# Reshaping a nanobody against a DNA alkylation repair enzyme

The target is a DNA alkylation repair enzyme, or possibly one domain of it. All structures here are modelled, and each effect on binding is a computational judgement of the predicted interface, not a measurement.

Target: MVSTITLIKNNDFIDIIRLSEMLLNHKHDLMHKAVGWMLREMGKKDNELLVQFLEKHAAVMPRTMLRYAIEKFEEEKRRYYMGLKKK

Starting nanobody: QVKLEESGGGLVQAGRSLRLSCAASEHTSSIMLMGWFRQAPGKERESVAVILRSGGYTSYADSVKGRFTISRDNAKKTLYLQMNSLKPEDTAVYYCAAIDSSSGITESWGQGTQVTVSS

A model of the two together, with the target as the first chain:
């Protein structure tokens, strides 16, 4: 009984992360919005996992994707991640 | 590998409606995201509408918001684009796309269907 329900939830998060990584270089804004939305919803259920993703990728994330992903963060934390953009 | 087949394109007068369909060959539970894209002659392909697996999230290009509606029918493995109040600038080849997770994350595209809106 242990793994079926847990694996379904874990597999969802793993798929969200892999899709997000695939789309970091994707050029279409609507795809960035969709993935940012999914990252935000993942973070509502597992905030630590979202933070790990952001620490790894925020500097190179498309700005729309990042903005959607962190929408539920406090303003100061949002400014922090938005400020990590590479030149 | 998901195979996608668009249908429902054609010639239509401005102000009228058209409904595009996209049939998917694989079980829809492995498709994480689907969308409609379009490419007008001499222009780059642009996203039109996107829908997530659950149907709980949709997004639209500003130019079509309020006029177009994306939806899925999981039982029929079909993605739809309802296009109302069509304008000549909607003239393009419309492509269906899907992102599938069944053997890693893969992106698949249909062959496209022509939509021509006459004034």
């Amino acid at each position: 009984m242990v793994s079926t329900i847990t694996l379904i939830k874990n597999n969802d998060f793993i798929d969200i992360i892999r899709l997000s990584e695939m789309l970091l270089n994707h050029k279409h804004d609507l795809m960035h919005k969709a993935v940012g939305w999914m990252l935000r919803e993942m973070g509502k259920k597992d905030n630590e996992l979202l933070v790990q993703f952001l620490e790894k990728h925020a500097a190179v994330m498309p700005r729309t994707m990042l903005r959607y992903a962190i929408e539920k963060f406090e303003e100061e934390k949002r400014r922090y991640y938005m400020g990590l953009k590479k030149k | 590998q998901v195979k996608l087949e668009e249908s429902g394109g054609g010639l239509v007068q401005a102000g009228r409606s058209l409904r595009l369909s996209c049939a998917a060959s694989e079980h829809t539970s492995s498709i994480m995201l689907m969308g409609w894209f379009r490419q007008a002659p001499g222009k780059e392909r642009e996203s039109v509408a996107v829908i997530l697996r659950s149907g709980g999230y949709t997004s639209y290009a500003d130019s079509v918001k309020g006029r177009f509606t994306i939806s899925r029918d999981n039982a029929k493995k079909t993605l739809y684009l309802q296009m109302n109040s069509l304008k000549p600038e909607d003239t393009a080849v419309y492509y269906c796309a899907a992102i599938d997770s069944s053997s890693g994350i893969t992106e698949s595209w249909g062959q496209g269907t022509q939509v021509t809106v006459s004034s």

Numbering runs sequentially along each chain, not by an antibody scheme. Residues belong to the binder unless marked as the target's.

The starting design lies across a mostly helical surface. In CDR1, Met32 meets target Asp15, Ile16 and Leu19, and Leu33 meets target Met31. Framework residues Phe37 and Ser47 cover target His28 and nearby Leu30 and Met31. In CDR2, Val50 touches target Leu30, Leu52 target Trp37 and Met38, and Tyr57 target Lys33, Ala34 and Trp37. In CDR3, Ile99 rests on target Leu19 and Met31, and Ile105 on target Arg18, Leu19 and Met22. Glu107 touches target Met22 and hydrogen-bonds to target His26.

Each variant is built on the running best, initially this design, and compared with it.

## L33S, R53D, I105L

Problem: What do L33S, R53D and I105L, one in each CDR, do to binding?

Solution: Predicted affinity falls sharply, and no reliable pose emerges. Serine removes the hydrophobic side chain facing target Met31, aspartate brings negative charge near target Asp12, and leucine reshapes the contact with target Leu19 and Met22. Any could be responsible.

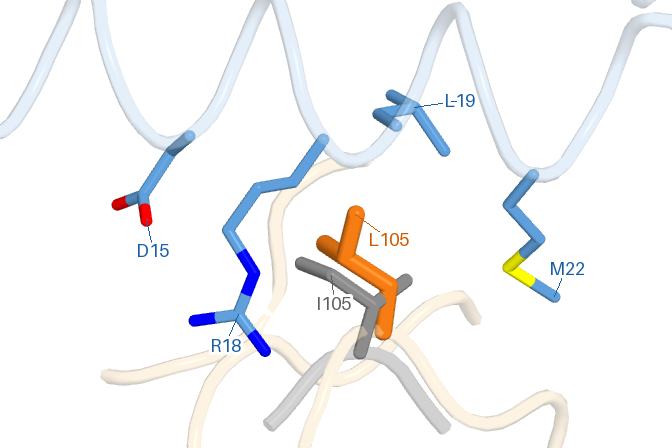
I105L laid onto the earlier pose near target Arg18, Leu19 and Met22, with the old side chain gray, the new orange and target residues blue. Here and below, any dashes link polar atoms that lie close in one sampled model; only those that persist from model to model count as bonds in the text.

## V50T, L52I, R53K

Problem: How do the conservative CDR2 replacements V50T, L52I and R53K fare?

Solution: The variant is expected to be a weaker binder, and it sits differently. The more polar Thr50 leaves target Leu30, Ile52 trades target Trp37 for Asp12 and Ile16, and Lys53 finds no lasting partner.

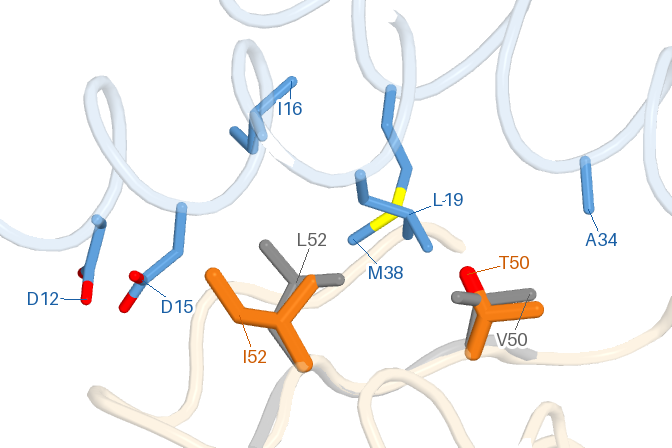
L52I and V50T near target Asp12, Ile16 and Met38, with the old binder laid onto the new pose.

## Y57L, G104W, E107L

Problem: What follows from Y57L in CDR2 with G104W and E107L in CDR3?

Solution: The combination is predicted to be neutral. In a new pose, Leu57 meets target Ile16, Met38, Glu41 and Lys45, while Trp104 stays unengaged. Leu107 gives up the hydrogen bond to target His26 and touches target Met31. The new packing may offset the old.

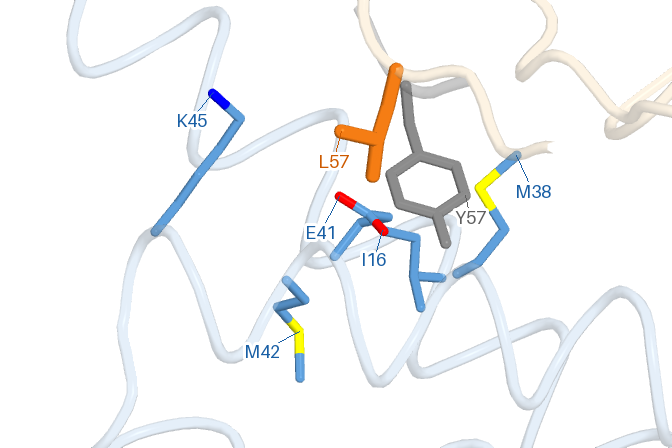
Y57L near target Ile16, Met38, Glu41 and Lys45, with the old binder laid onto the new pose.

## L33I, Y57L, S59R

Problem: How does Y57L fare alongside L33I and S59R?

Solution: This is a large predicted loss, with no dependable placement. Since Y57L was just tolerated, suspicion shifts to its companions. Arg59 might crowd target Leu30 or repel target Lys33, both of which serine only grazed.

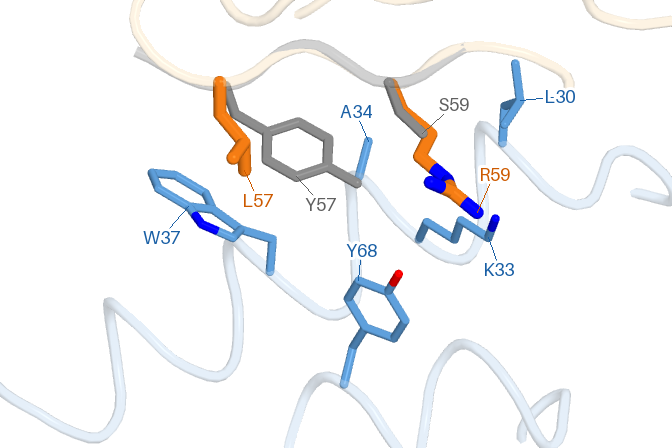
Y57L and S59R laid onto the earlier pose near target Leu30, Lys33 and Trp37.

## Y57S, I99M, E107N

Problem: What is the effect of Y57S, I99M and E107N?

Solution: They are predicted to impair binding. The nanobody shifts, with Ser57 hydrogen-bonding to target Asp12, Asn107 to target Asp29, and Met99 additionally reaching target Leu23. These contacts apparently do not repay the loss of the ring against target Trp37 and the bond to target His26.

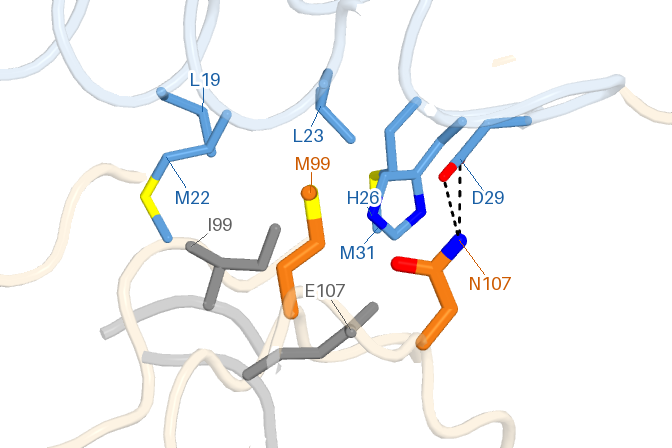
I99M and E107N near target Leu19, Leu23, His26 and Asp29.

## L33V, V50Y, G104Q

Problem: Do L33V, V50Y and G104Q help or hurt?

Solution: Predicted affinity falls, and the pose is uncertain. Valine shortens the reach toward target Met31, while tyrosine may be too bulky beside target Leu30. Position 104 had no stable contact to lose.

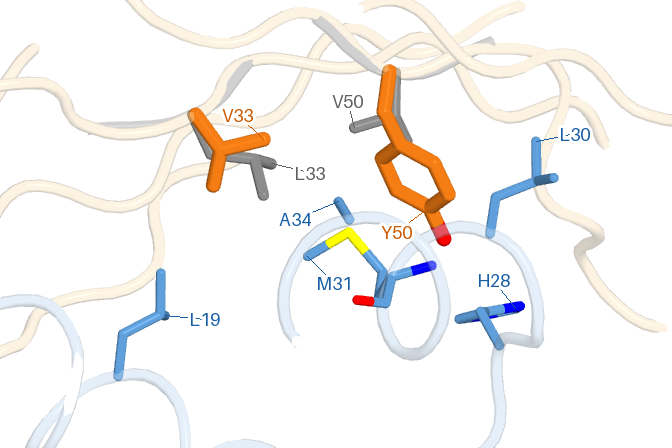
V50Y and L33V laid onto the earlier pose near target Leu30 and Met31.

## M32N, L33W, S101Y

Problem: What happens with M32N and L33W in CDR1 and S101Y in CDR3?

Solution: The set is predicted to be deleterious. In an altered pose, Trp33 spreads over target Leu19, Met31, Ala34 and Met38, and Tyr101 hydrogen-bonds to target Asp15. Asn32, however, loses methionine's contacts. Broad aromatic packing does not guarantee a better overall fit.

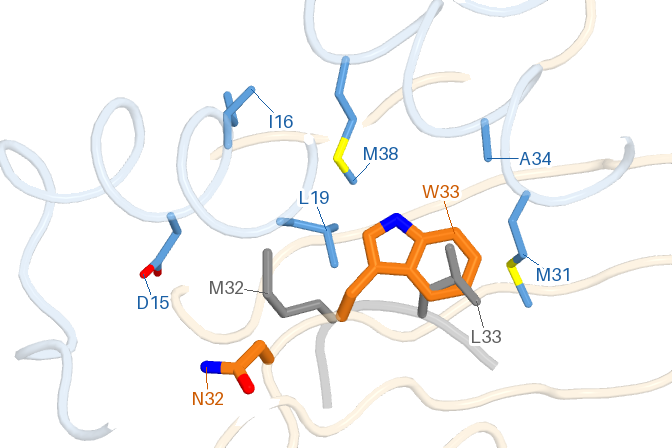
L33W and M32N near target Asp15, Leu19, Met31 and Met38.

## Y57L, S101Q, G104R

Problem: How does Y57L do with the polar replacements S101Q and G104R?

Solution: Predicted affinity is essentially unchanged. The pose moves, again setting Leu57 against target Ile16, Met38, Glu41 and Lys45. Gln101 only brushes target Arg18. Arg104, like tryptophan before it, finds no steady partner, suggesting that this position contributes little.

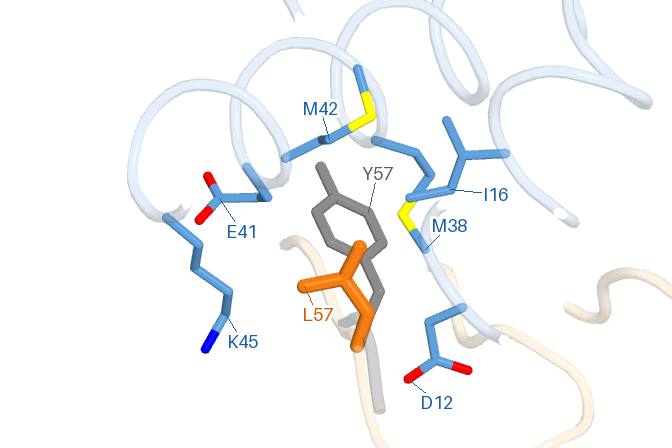
Y57L near target Ile16, Met38, Glu41 and Lys45, with the old binder laid onto the new pose.

## L33Y, S101Y, I105V

Problem: What comes of L33Y, S101Y and I105V?

Solution: A weaker binder is expected, and its position is unresolved. Tyrosine brings bulk and a hydroxyl to the hydrophobic patch at target Met31, while valine offers less surface to target Leu19 and Met22. Neither explanation can be confirmed without a pose.

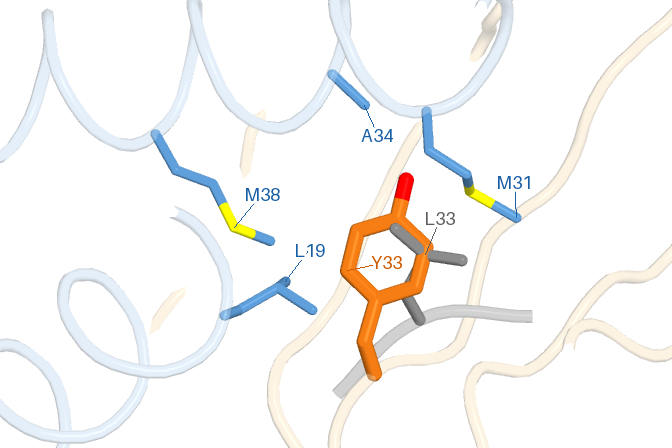
L33Y near target Leu19, Met31, Ala34 and Met38.

## L33I, L52I, Y57F

Problem: What do two leucine isomers, L33I and L52I, do together with Y57F?

Solution: They are predicted to improve binding, and all three carry forward as the running best. Ile33 extends from target Met31 to Leu19 and Met38, while Ile52 keeps target Trp37. Phe57 retains tyrosine's contacts and adds target Tyr68. Elsewhere, Ser101 settles against target Asp15 and Glu107 leaves target Met22.

The likely benefit is a closer hydrophobic fit in the same pose. Both isoleucines appeared earlier in predicted losses, so context matters and no single replacement earns the credit.

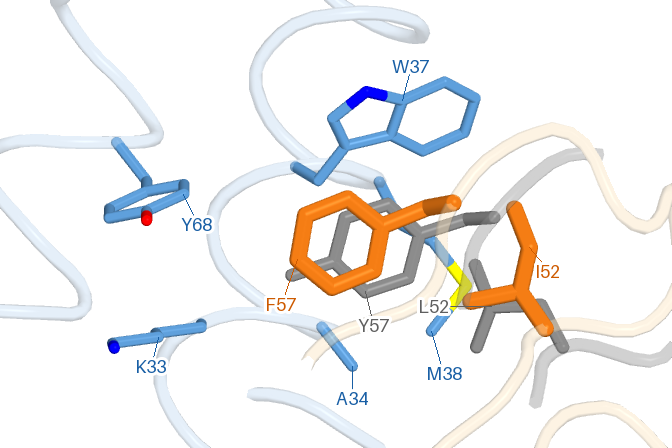
Y57F and L52I near target Lys33, Ala34, Trp37 and Tyr68.

## G56K, S59D, I105S

Problem: How do the new charges of G56K and S59D fare with I105S?

Solution: Predicted affinity drops steeply. The nanobody repositions, with Lys56 against target Asp12. Asp59 forms a salt bridge with target Arg40 but lies near the like-charged target Glu41. Ser105 keeps only target Met22, losing Asp15, Arg18 and Leu19, which plausibly outweighs the new ion pair.

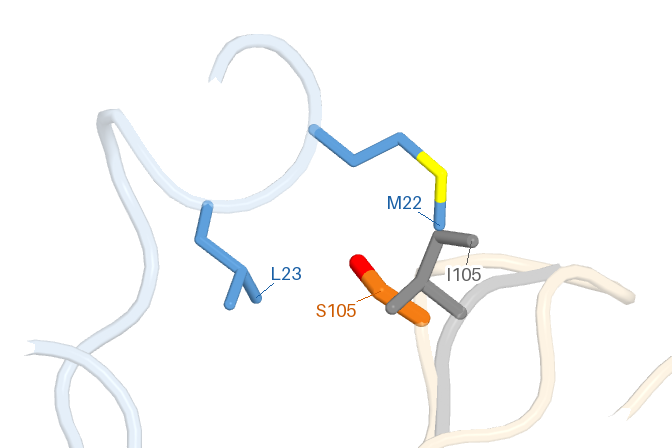
I105S near target Met22 and Leu23, with the old binder laid onto the new pose.

## M32Y, I33F, F57L

Problem: What if M32Y and I33F add rings to CDR1 while F57L removes one from CDR2?

Solution: The result is a predicted loss, in a different pose. Tyr32 lies along the target helix from Asp15 to Met22, but Phe33 loses target Met31 and Met38, and Leu57 leaves target Trp37 and Tyr68. The earlier hydrophobic fit seems to be disrupted.

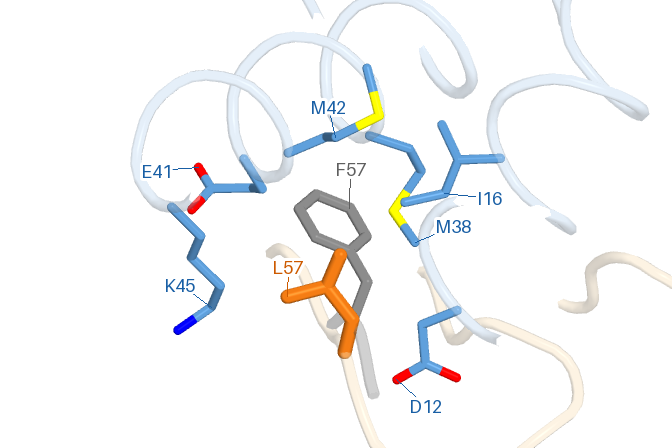
F57L near target Met38, Glu41 and Lys45, with the old binder laid onto the new pose.

## G56Y, S59L, I105V

Problem: What is the effect of G56Y, S59L and I105V?

Solution: They are predicted to be strongly deleterious, leaving no credible pose. Gly56 and Ser59 lay at the fringe, by target Trp37 and Lys33 respectively, where larger side chains may not fit. Valine again trims the contact over target Leu19 and Met22.

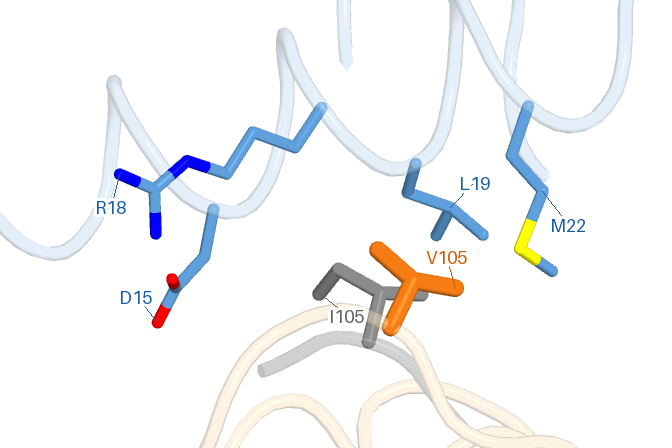
I105V laid onto the earlier pose near target Arg18, Leu19 and Met22.

## I33V, I52T, E107N

Problem: How do the smaller side chains of I33V, I52T and E107N perform?

Solution: A much weaker binder is expected, although the pose holds. Val33 keeps target Met31 but no longer reaches Leu19 or Met38. Thr52 touches target Trp37 and Met38 with a more polar surface. Asn107 loses the light contact with target His26, and Ser47 leaves target His28. Thinner packing is the likely cause.

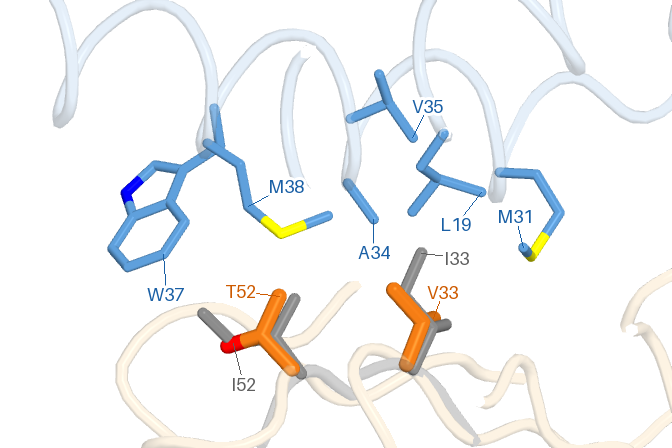
I33V and I52T near target Leu19, Met31, Trp37 and Met38.

## R53V, S54R, S102G

Problem: What do R53V and S54R in CDR2 do with S102G in CDR3?

Solution: Predicted affinity falls a long way, and no pose can be trusted. Arg53 only skimmed target Asp12, Ser54 only skimmed target Trp37, and Ser102 had no stable partner. These contacts do not explain the result.

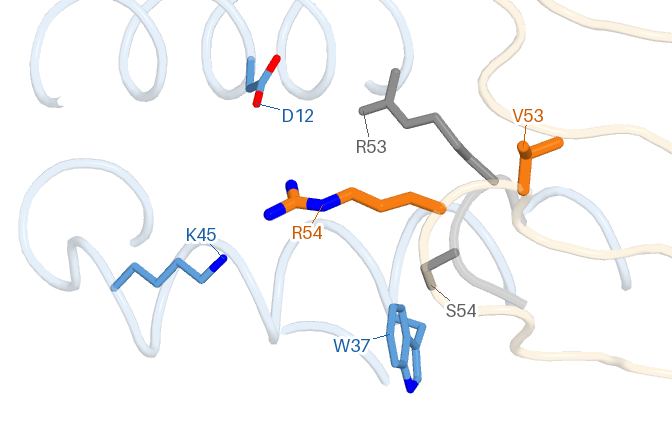
S54R and R53V laid onto the earlier pose near target Asp12 and Trp37.

## M32L, I52G, R53S

Problem: What follows from M32L, I52G and R53S?

Solution: They are predicted to impair binding severely, with no convincing placement. Glycine removes the side chain against target Trp37 and may loosen CDR2. Leucine changes the shape facing target Ile16 and Leu19, and serine removes the positive charge near target Asp12.

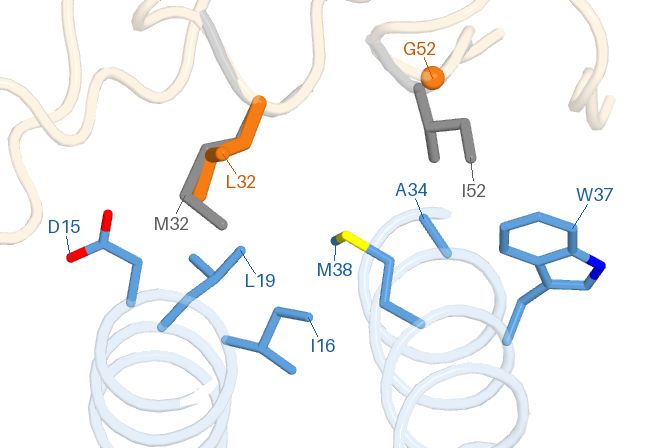
M32L and I52G laid onto the earlier pose near target Ile16, Leu19 and Trp37.

## M32R, G55D, S102G

Problem: How do the opposite charges of M32R and G55D fare with S102G?

Solution: Predicted affinity rises, and this becomes the running best with all three replacements. Arg32 forms salt bridges with target Asp12 and Asp15 while lying against target Leu19 and Met38. Its charged tip and aliphatic stem suit this border between acidic and hydrophobic surface.

Asp55 hydrogen-bonds to target Trp37, despite the nearby negative charge of target Glu41, and Gly102 makes no lasting contact. Ile33 and Ile52 gain target Ala34, Ile99 gains target Leu23, and Phe57 releases target Lys33 and Ala34. Arg32 is a plausible driver, but it is not tested alone.

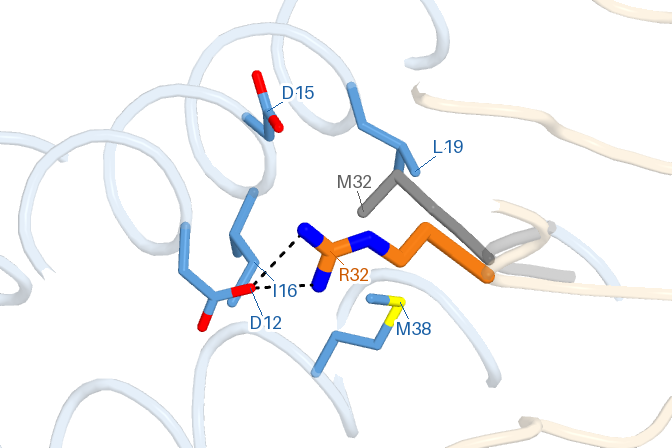
M32R near target Asp12, Asp15, Leu19 and Met38.

## I33L, I105A, E107D

Problem: What happens when I33L restores the original leucine alongside I105A and E107D?

Solution: A large loss is predicted, and the pose changes. Leu33 loses target Met31 and Ala34. Ala105 gives up target Arg18, Leu19 and Met22, making a backbone hydrogen bond to target His26 instead. Asp107 leaves that histidine for target Met31. Lost hydrophobic coverage probably matters most.

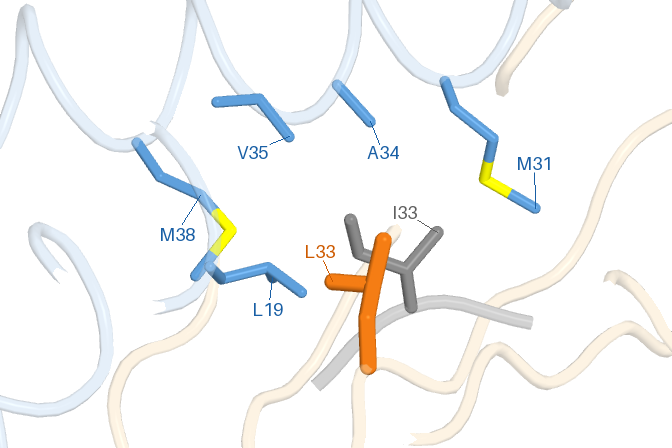
I33L near target Leu19, Met31, Ala34 and Met38.

## The final design

The best design overall carries M32R, L33I, L52I, G55D, Y57F and S102G. It is expected to be a much stronger binder than the start, although its modelled interface is only moderately certain.

Final nanobody: QVKLEESGGGLVQAGRSLRLSCAASEHTSSIRIMGWFRQAPGKERESVAVIIRSDGFTSYADSVKGRFTISRDNAKKTLYLQMNSLKPEDTAVYYCAAIDSGSGITESWGQGTQVTVSS

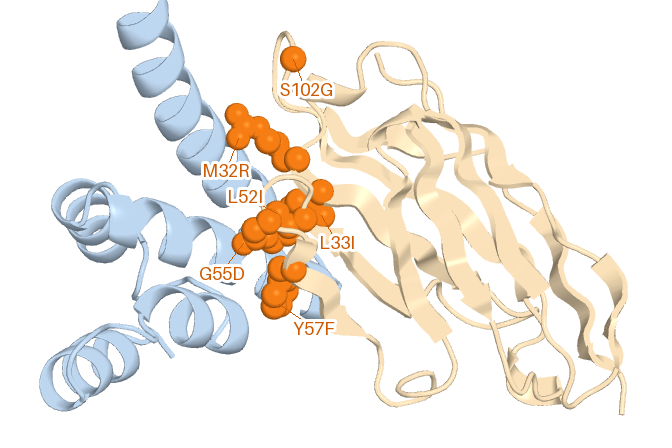
The final complex, with the target pale blue, the binder pale orange and side chains that differ from the start as orange spheres.

## What this target wants

The predictions favor medium-sized hydrophobic side chains over the target's Leu19, Met22, Met31, Ala34 and Met38, supplied by isoleucines at 33, 52, 99 and 105. Around target Trp37 they favor Ile52, an aromatic Phe57 that also reaches target Tyr68, and a hydrogen-bond acceptor at 55. Phe37, Ser47 and Val50 cover the region of target His28 and Leu30.

At the edges, the favored design uses a long positive side chain at 32 for target Asp12 and Asp15, and glutamate at 107 for target His26.

The predictions argue against small or aromatic residues at 33, small or polar ones at 52, and bulk at 56. Every variant that replaces Val50, Arg53, Ser59 or Ile105 is also a predicted loss. Because replacements always come in groups, these preferences are inferences about combinations, not proven effects of single residues.